User: The target is the DRTGG domain from Eubacteriales: MTVGQLIRKGLFGVLNSGNEDSVISNVFSCDLLSLAMTKDLNGCAWFTVIGNVNTIAVAAHTGASCVVLCEKVKPDADALLKAQEHNIALFVSDKPVFDSAAELYAITDV

The starting antibody Fv is: VH: QITLKESGPTLVKPTQTLTLTCTVSGFSVADSILNWIRQPPGKALEWLGVIQRYDFKRYNAAFMSRLTITKDNSKNQVVLTMNNMDPVDTATYYCARLEYLGRGVDLLYWGQGTLVTVSS VL: DIQMTQSPSSLSASVGDRVTITCKASQDIDKELAWYQQKPGKAPKLLIYDASSLQTGVPDRFSGSGYGTDFTFTISSLQPEDIATYFCQQTDSLTLTFGQGTKLEIK

Predicted structure:
């Protein structure tokens, strides 16, 4: 599944479309930015409740395909600007982190 | 009960701007993904565009230079504005809600449609 | 954009007949295909989503199959109330596109 396909599916709210050709092949959940920074997140949708500019910087650094802000968290204004500048797809879910990740995983897995 | 209803003029002159309103009931436009689709008489359906939650929009490239879709959350309405109408734009215009079904999203709920005729 | 080519454009059949309609996509769309029924003067009604999944409340005489570029819609035993235009829709691209429709008439 691609970021563009996730947008069209309407599962999550869309705040920034990012690189719509980016492939989503796995899910990742972590609210500790210092730990997330150590991961290779290429092909991952990253589910978190931390909506600040550092989350976007970590996503850009780790190669995450998108970030999904759970619990209806709104990003800070500078986080949204940074997502636009770095072409990072940014979504919103009204569900908890695990439930949100499970929903996406179910439609990316057979 | 979920309903959608298109309203607006049924006759416009060439070069005029069309404004159509989709009024919905049984759900909130703020939390919904709504599409505008048209059907010229005897022809295939044409997707015009979508407005998603948080006002994310996407338009069909063939119409994007003259097409605007907006929401009015307080009136529970979605509005289509299409500039510079031409007789080839004569069609039935539908609004439809995009639904998540199985692995994909589909157009499950449609309005009745409104026929717009463009002629002098 | 992804073009949908539907065949046949019109079809006449008797009650009880098996009816088959095909859609071909101009590129691989996986299972991202829906089938609709549209009666004169009415909005389209979703029958089948994800190529083969039957929408709630749709009779089981309707079915769909296919993957990639070639898709088939079938009515196993045609009923009088099935007089309509049928068309497919892809949902895999930046722009939703529809087949031109198959007008089904009962002889």
């Amino acid at each position: 599944m691609t970021v563009g396909q996730l947008i069209r599916k309407g599962l999550f709210g869309v705040l920034n479309s990012g690189n719509e050709d980016s492939v989503i092949s796995n899910v990742f959940s972590c609210d500790l930015l210092s730990l997330a920074m150590t991961k290779d997140l290429n092909g991952c949708a990253w589910f978190t409740v931390i909506g600040n500019v550092n989350t976007i910087a970590v996503a850009a650094h780790t190669g995450a395909s998108c970030v999904v802000l759970c619990e209806k968290v709104k990003p800070d204004a500078d986080a949204l600007l940074k997502a636009q500048e770095h072409n990072i797809a940014l979504f919103v879910s009204d569900k908890p982190v695990f439930d949100s990740a499970a929903e996406l995983y179910a439609i990316t897995d057979v | 009960q979920i309903t959608l209803k298109e309203s607006g003029p049924t006759l416009v002159k060439p070069t005029q701007t069309l404004t159509l309103t989709c009024t919905v009931s049984g759900f909130s436009v703020a939390d919904s993904i709504l599409n505008w689709i048209r059907q010229p008489p005897g022809k295939a359906l044409e997707w015009l565009g979508v407005i998603q939650r948080y006002d994310f929009k996407r338009y069909n490239a063939a119409f994007m230079s003259r097409l605007t879709i907006t929401k009015d959350n307080s009136k529970n309405q979605v509005v289509l504005t299409m500039n510079n109408m031409d007789p080839v734009d004569t069609a039935t215009y539908y609004c439809a809600r995009l639904e998540y079904l199985g692995r994909g999203v589909d157009l499950l709920y449609w309005g009745q449609g409104t026929l717009v005729t463009v002629s002098s | 954009d992804i073009q949908m080519t539907q065949s046949p454009s019109s079809l006449s059949a008797s009650v009880g007949d098996r009816v088959t309609i095909t859609c071909k996509a101009s590129q691989d769309i996986d299972k991202e295909l829906a089938w609709y029924q549209q009666k004169p003067g009415k909005a389209p009604k979703l029958l089948i989503y994800d190529a083969s999944s039957l929408q709630t409340g749709v009779p089981d005489r309707f079915s769909g199959s296919g993957y990639g570029t070639d898709f088939t819609f079938t009515i196993s035993s045609l009923q009088p109330e099935d007089i309509a235009t049928y068309f497919c829709q892809q949902t895999d691209s930046l722009t939703l596109t529809f087949g031109q429709g198959t007008k089904l008439e009962i002889k």

Model: All structures and binding effects here are predicted rather than measured, and may be mistaken.

User: Numbering each chain sequentially, what is your verdict on the first step, HC G104D in CDR-H3?

Model: Very favourable; predicted binding rises sharply, making this the incumbent. The start has no reliable pose, whereas HC Asp104 forms salt bridges with target Arg8 and Lys9. Replacing a flexible glycine may also steady the loop, so charge need not be the cause.

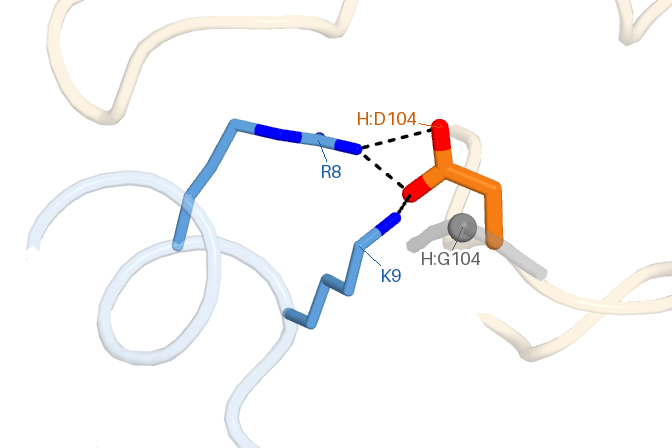
HC G104D beside target Arg8 and Lys9, with the old side chain gray, the new one orange and target residues blue. Only one of the repeated predictions is pictured each time, with dashes for its possible hydrogen bonds; the discussion ignores those that don't recur across predictions.

User: Is HC L98Q, also in CDR-H3, likely to hurt?

Model: Yes, it is predicted to hurt badly. HC Leu98 only grazes target Arg8, yet with glutamine the antibody cannot be placed reliably. That faint contact does not explain so large a loss.

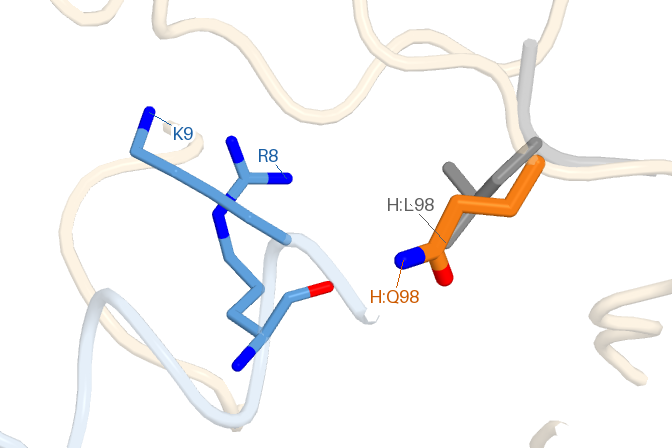
HC L98Q laid onto the incumbent's pose, near target Arg8 and Lys9.

User: What affinity change is expected for HC R53I in CDR-H2?

Model: A large predicted decrease. HC Arg53 hydrogen-bonds to the backbone of target Gly10 and Leu11. Isoleucine's side chain cannot donate such bonds, which may be why no convincing pose remains.

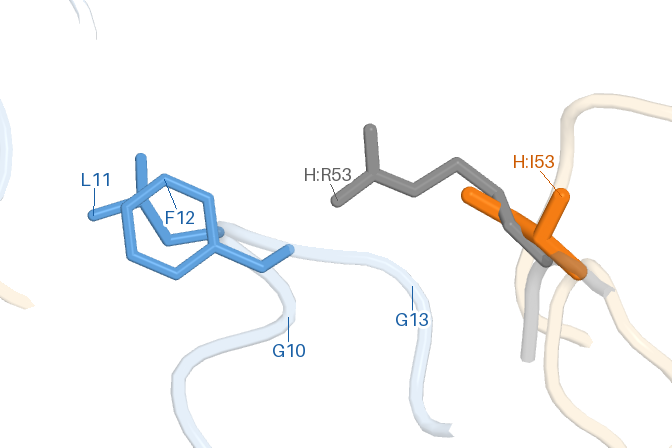
HC R53I with target Gly10, Leu11, Phe12 and Gly13.

User: How does the neighbouring HC Q52N alter the interaction?

Model: The modelled interaction is greatly diminished. HC Gln52 hydrogen-bonds to the backbone of target Ile7, and with asparagine the pose becomes uncertain. The same amide on a shorter side chain probably cannot reach.

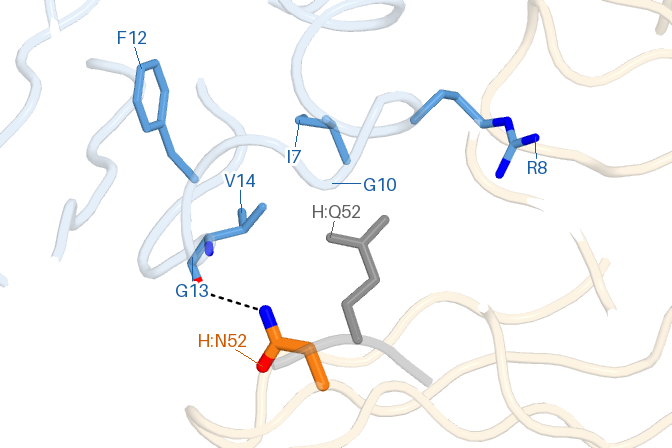
HC Q52N with target residues including Ile7, Arg8 and Gly10.

User: Does LC S93T in CDR-L3 weaken or strengthen the grip?

Model: Neither; the predicted grip is essentially unchanged, so the incumbent stays. Both small hydroxyl side chains merely brush target Arg8.

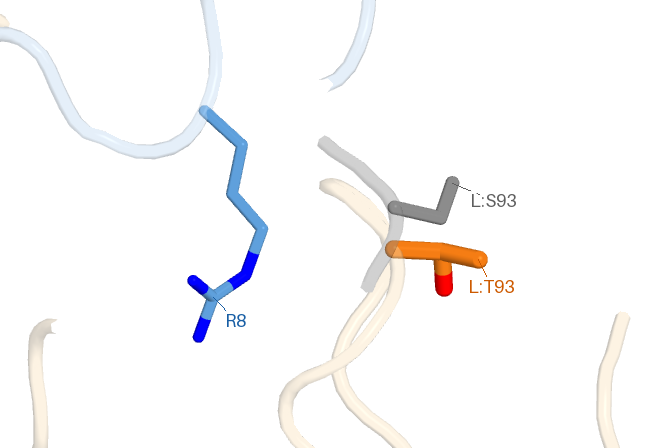
LC S93T beside target Arg8.

User: Is the HC L98D variant a weaker or stronger partner?

Model: Stronger, by prediction, and it becomes the incumbent. HC Asp98 turns leucine's marginal contact with target Arg8 into a salt bridge. Since neutral glutamine fares poorly, charge seems to matter more than polarity alone. LC Leu96 also gains packing against target Arg8, while HC Asp104 loses its bridge to that arginine and HC Tyr100 loses its packing against target Lys9.

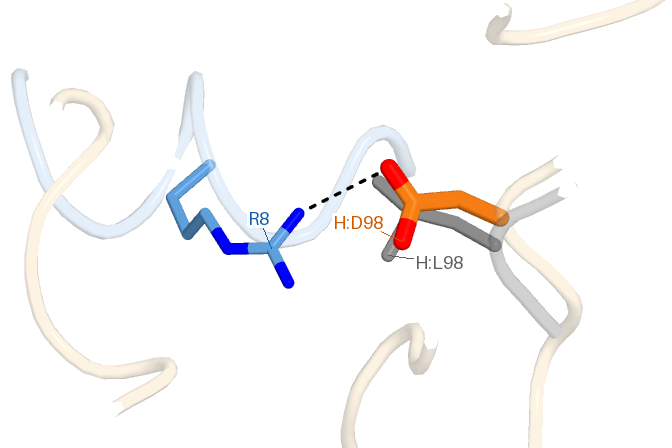
HC L98D beside target Arg8.

User: What is your verdict on HC R103Y in CDR-H3?

Model: Neutral; computed binding is flat, and the edit is dropped. Tyrosine still rests against target Ile107 but lacks arginine's hydrogen bonds with target Lys9 and Ile107 and its salt bridge to target Asp109. HC Asp104 gains packing against target Lys9, while HC Val105 loses it against target Arg8. The arginine's polar contacts appear dispensable.

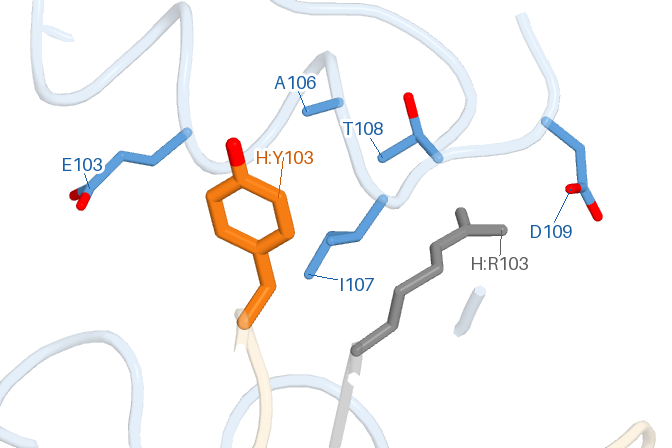
HC R103Y with target residues including Ala106, Ile107 and Asp109.

User: Is HC Y100W, in the same loop, likely to hurt?

Model: No, it is predicted to help, and it joins the incumbent. HC Tyr100 lies against target Leu11, whereas tryptophan lies against target Lys9 and Ile107. Its broader ring may better cover the lysine's hydrocarbon stretch and the isoleucine.

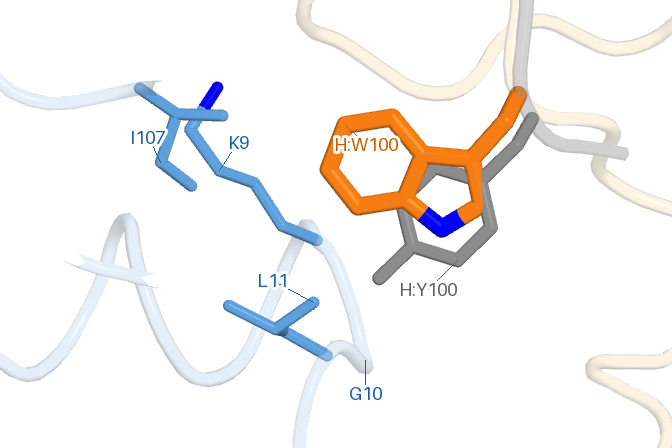
HC Y100W with target Lys9, Gly10, Leu11 and Ile107.

User: What affinity change is expected for HC V105P in CDR-H3?

Model: None to speak of is predicted, so valine stays. HC Val105 contacts target Lys9. Proline keeps that and adds packing and a hydrogen bond from its backbone to target Arg8, without evident benefit.

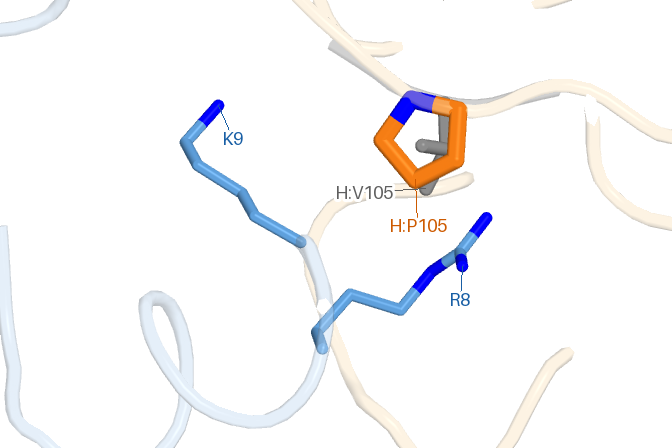
HC V105P beside target Arg8 and Lys9.

User: How does HC Q52Y alter the interaction?

Model: It is greatly diminished in the prediction. Tyrosine loses glutamine's bond to the target Ile7 backbone and only skims target Ile7, Arg8 and Gly10. HC Ile33 also loses its packing against target Gly10, and HC Arg53 its bond to target Leu11. Together with asparagine, this suggests the site needs an amide at glutamine's reach.

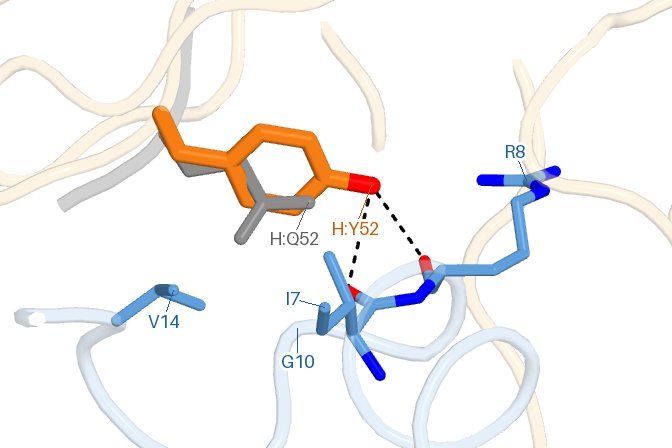
HC Q52Y with target Ile7, Arg8, Gly10 and Val14.

User: Does LC E32D in CDR-L1 weaken or strengthen the grip?

Model: Neither, as modelled, and glutamate stays. LC Glu32 scarcely reaches target Lys9 here, and the shorter aspartate makes no consistent contact, so there seems little to lose.

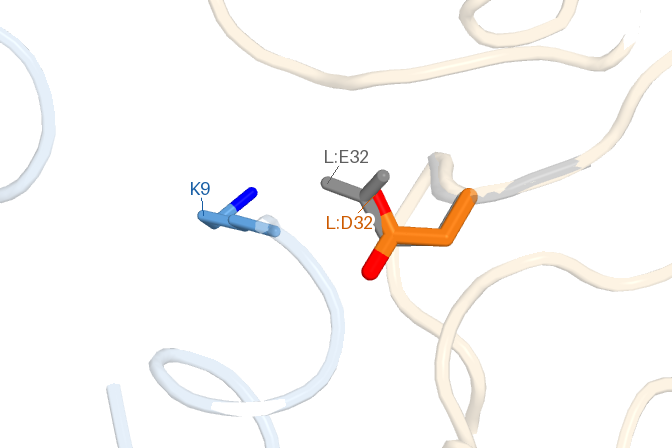
LC E32D near target Lys9.

User: Does HC Y54R in CDR-H2 make a weaker or stronger partner?

Model: Much weaker, by prediction. HC Tyr54 sits against target Gly13 and Val92 and hydrogen-bonds to target Asp94; arginine leaves no dependable pose. This strand surface probably suits a flat ring better than a flexible, positive side chain.

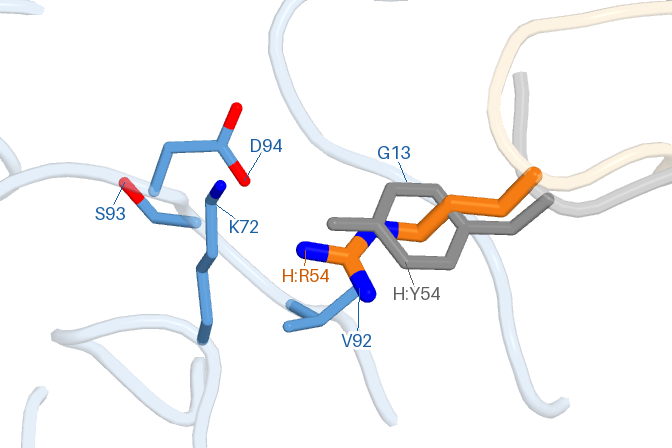
HC Y54R laid onto the incumbent's pose, near target Gly13, Lys72, Val92 and Asp94.

User: What is your verdict on HC V105L?

Model: Neutral; predicted binding is flat, and the incumbent stands. Like proline, leucine keeps the target Lys9 contact and adds packing and a backbone hydrogen bond to target Arg8. HC Phe56 now meets target Ser17, and LC Glu32 pairs with target Lys9. However, HC Ile33 loses its contact with target Gly10 and HC Arg53 its bond to target Leu11, perhaps cancelling the gains.

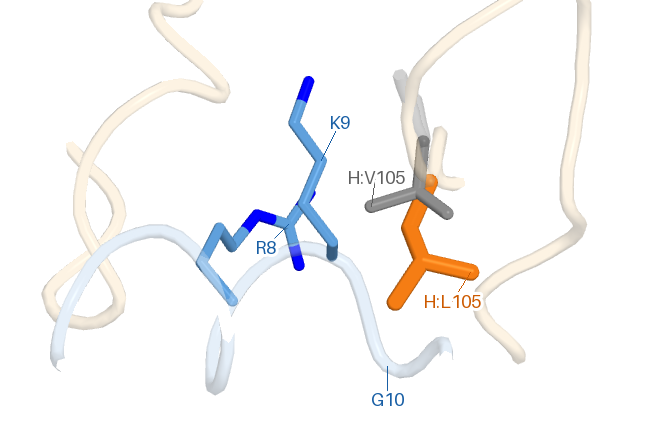
HC V105L with target Arg8, Lys9 and Gly10.

User: Is HC R103T likely to hurt?

Model: No, the modelled interaction stays about the same, and the edit is set aside. Threonine retains the hydrogen bond from its backbone to target Lys9 but gives up arginine's contacts with target Ala106, Ile107 and Asp109. Again, this side chain seems to matter little.

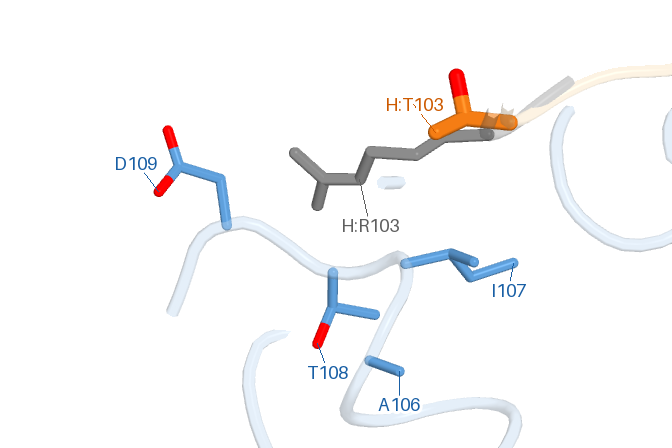
HC R103T with target Ala106, Ile107, Thr108 and Asp109.

User: What affinity change is expected for LC L96I in CDR-L3?

Model: Essentially none is predicted, so leucine remains. Both hydrophobic isomers nestle against target Arg8. An added hydrogen bond from the LC Ser93 backbone to that arginine brings no clear advantage.

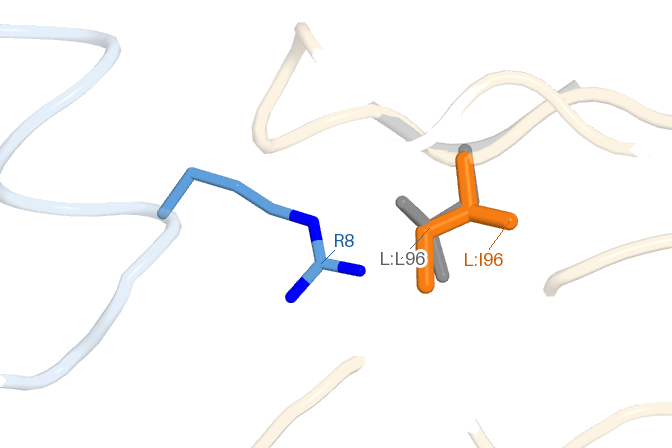
LC L96I beside target Arg8.

User: How does HC D104T alter the interaction?

Model: The predicted interaction is enhanced, giving a new incumbent. Threonine gives up aspartate's salt bridge and only grazes target Lys9, while LC Glu32 takes over the pairing. That handover may suit the lysine better, with threonine still restraining the loop more than glycine would.

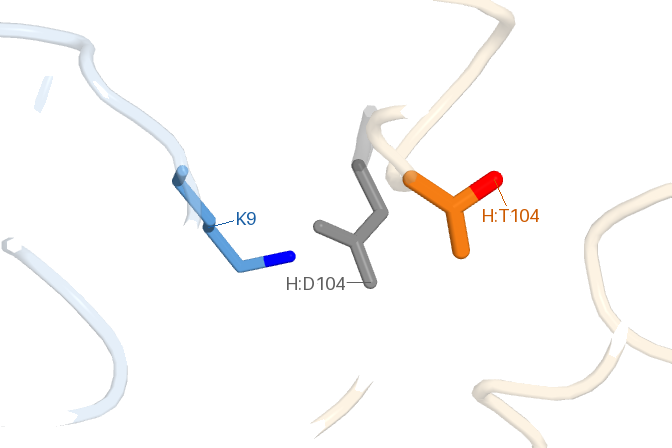
HC D104T near target Lys9.

User: Does HC V105W weaken or strengthen the grip?

Model: It greatly weakens the predicted grip. In this incumbent, HC Val105 lies against target Arg8 and Lys9, and its backbone hydrogen-bonds to that arginine. Tryptophan keeps the bond, adds one to the target Lys9 backbone and shifts its packing to target Lys9 and Gly10. But HC Gln52 loses its bond to target Ile7, and packing disappears between HC Ile33 and target Gly10 and between HC Trp100 and target Lys9. Since proline and leucine are tolerated, the bulky ring probably displaces its neighbours.

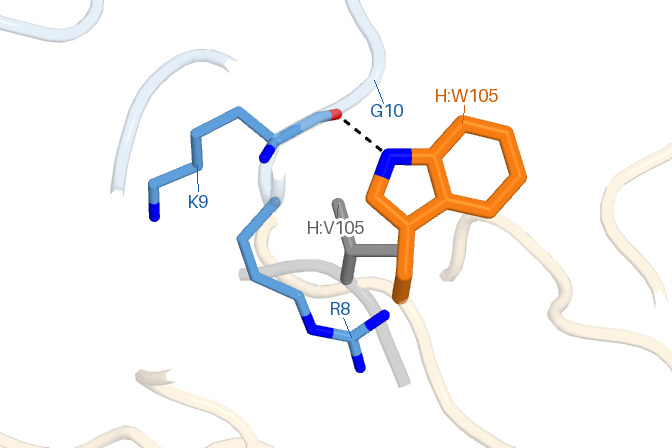
HC V105W with target Arg8, Lys9 and Gly10.

User: Which design comes out best, and what does this target want?

Model: The best carries HC L98D, Y100W and G104T, the last by way of aspartate, and is predicted to bind far better than the start, with a confidently modelled interface: VH: QITLKESGPTLVKPTQTLTLTCTVSGFSVADSILNWIRQPPGKALEWLGVIQRYDFKRYNAAFMSRLTITKDNSKNQVVLTMNNMDPVDTATYYCARDEWLGRTVDLLYWGQGTLVTVSS VL: DIQMTQSPSSLSASVGDRVTITCKASQDIDKELAWYQQKPGKAPKLLIYDASSLQTGVPDRFSGSGYGTDFTFTISSLQPEDIATYFCQQTDSLTLTFGQGTKLEIK

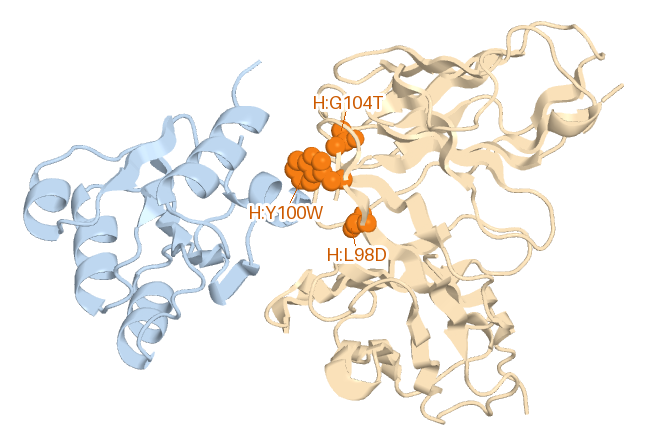
The whole final complex, with the target pale blue, the binder pale orange and side chains differing from the start as orange spheres.

The predictions favour surrounding target Arg8 and Lys9 with well-placed acids and nonpolar packing. HC Asp98 pairs with the arginine, which LC Leu94 and LC Leu96 also contact. LC Glu32 pairs with the lysine, which lies against the broad ring of HC Trp100. More acid is not always better, as HC position 104 prefers threonine to aspartate.

They also favour keeping HC Gln52 and HC Arg53 as hydrogen-bond partners long enough to reach the target backbone, and the ring of HC Tyr54 against target Gly13, Leu15 and Val92. HC position 103 tolerates varied side chains, LC positions 32, 93 and 96 accept conservative edits where tried, and HC position 105 suits a modest nonpolar residue.

The choices to avoid, by prediction, are a shorter or aromatic residue at HC 52, isoleucine at HC 53, arginine at HC 54, glutamine at HC 98, glycine at HC 104 and a bulky ring at HC 105.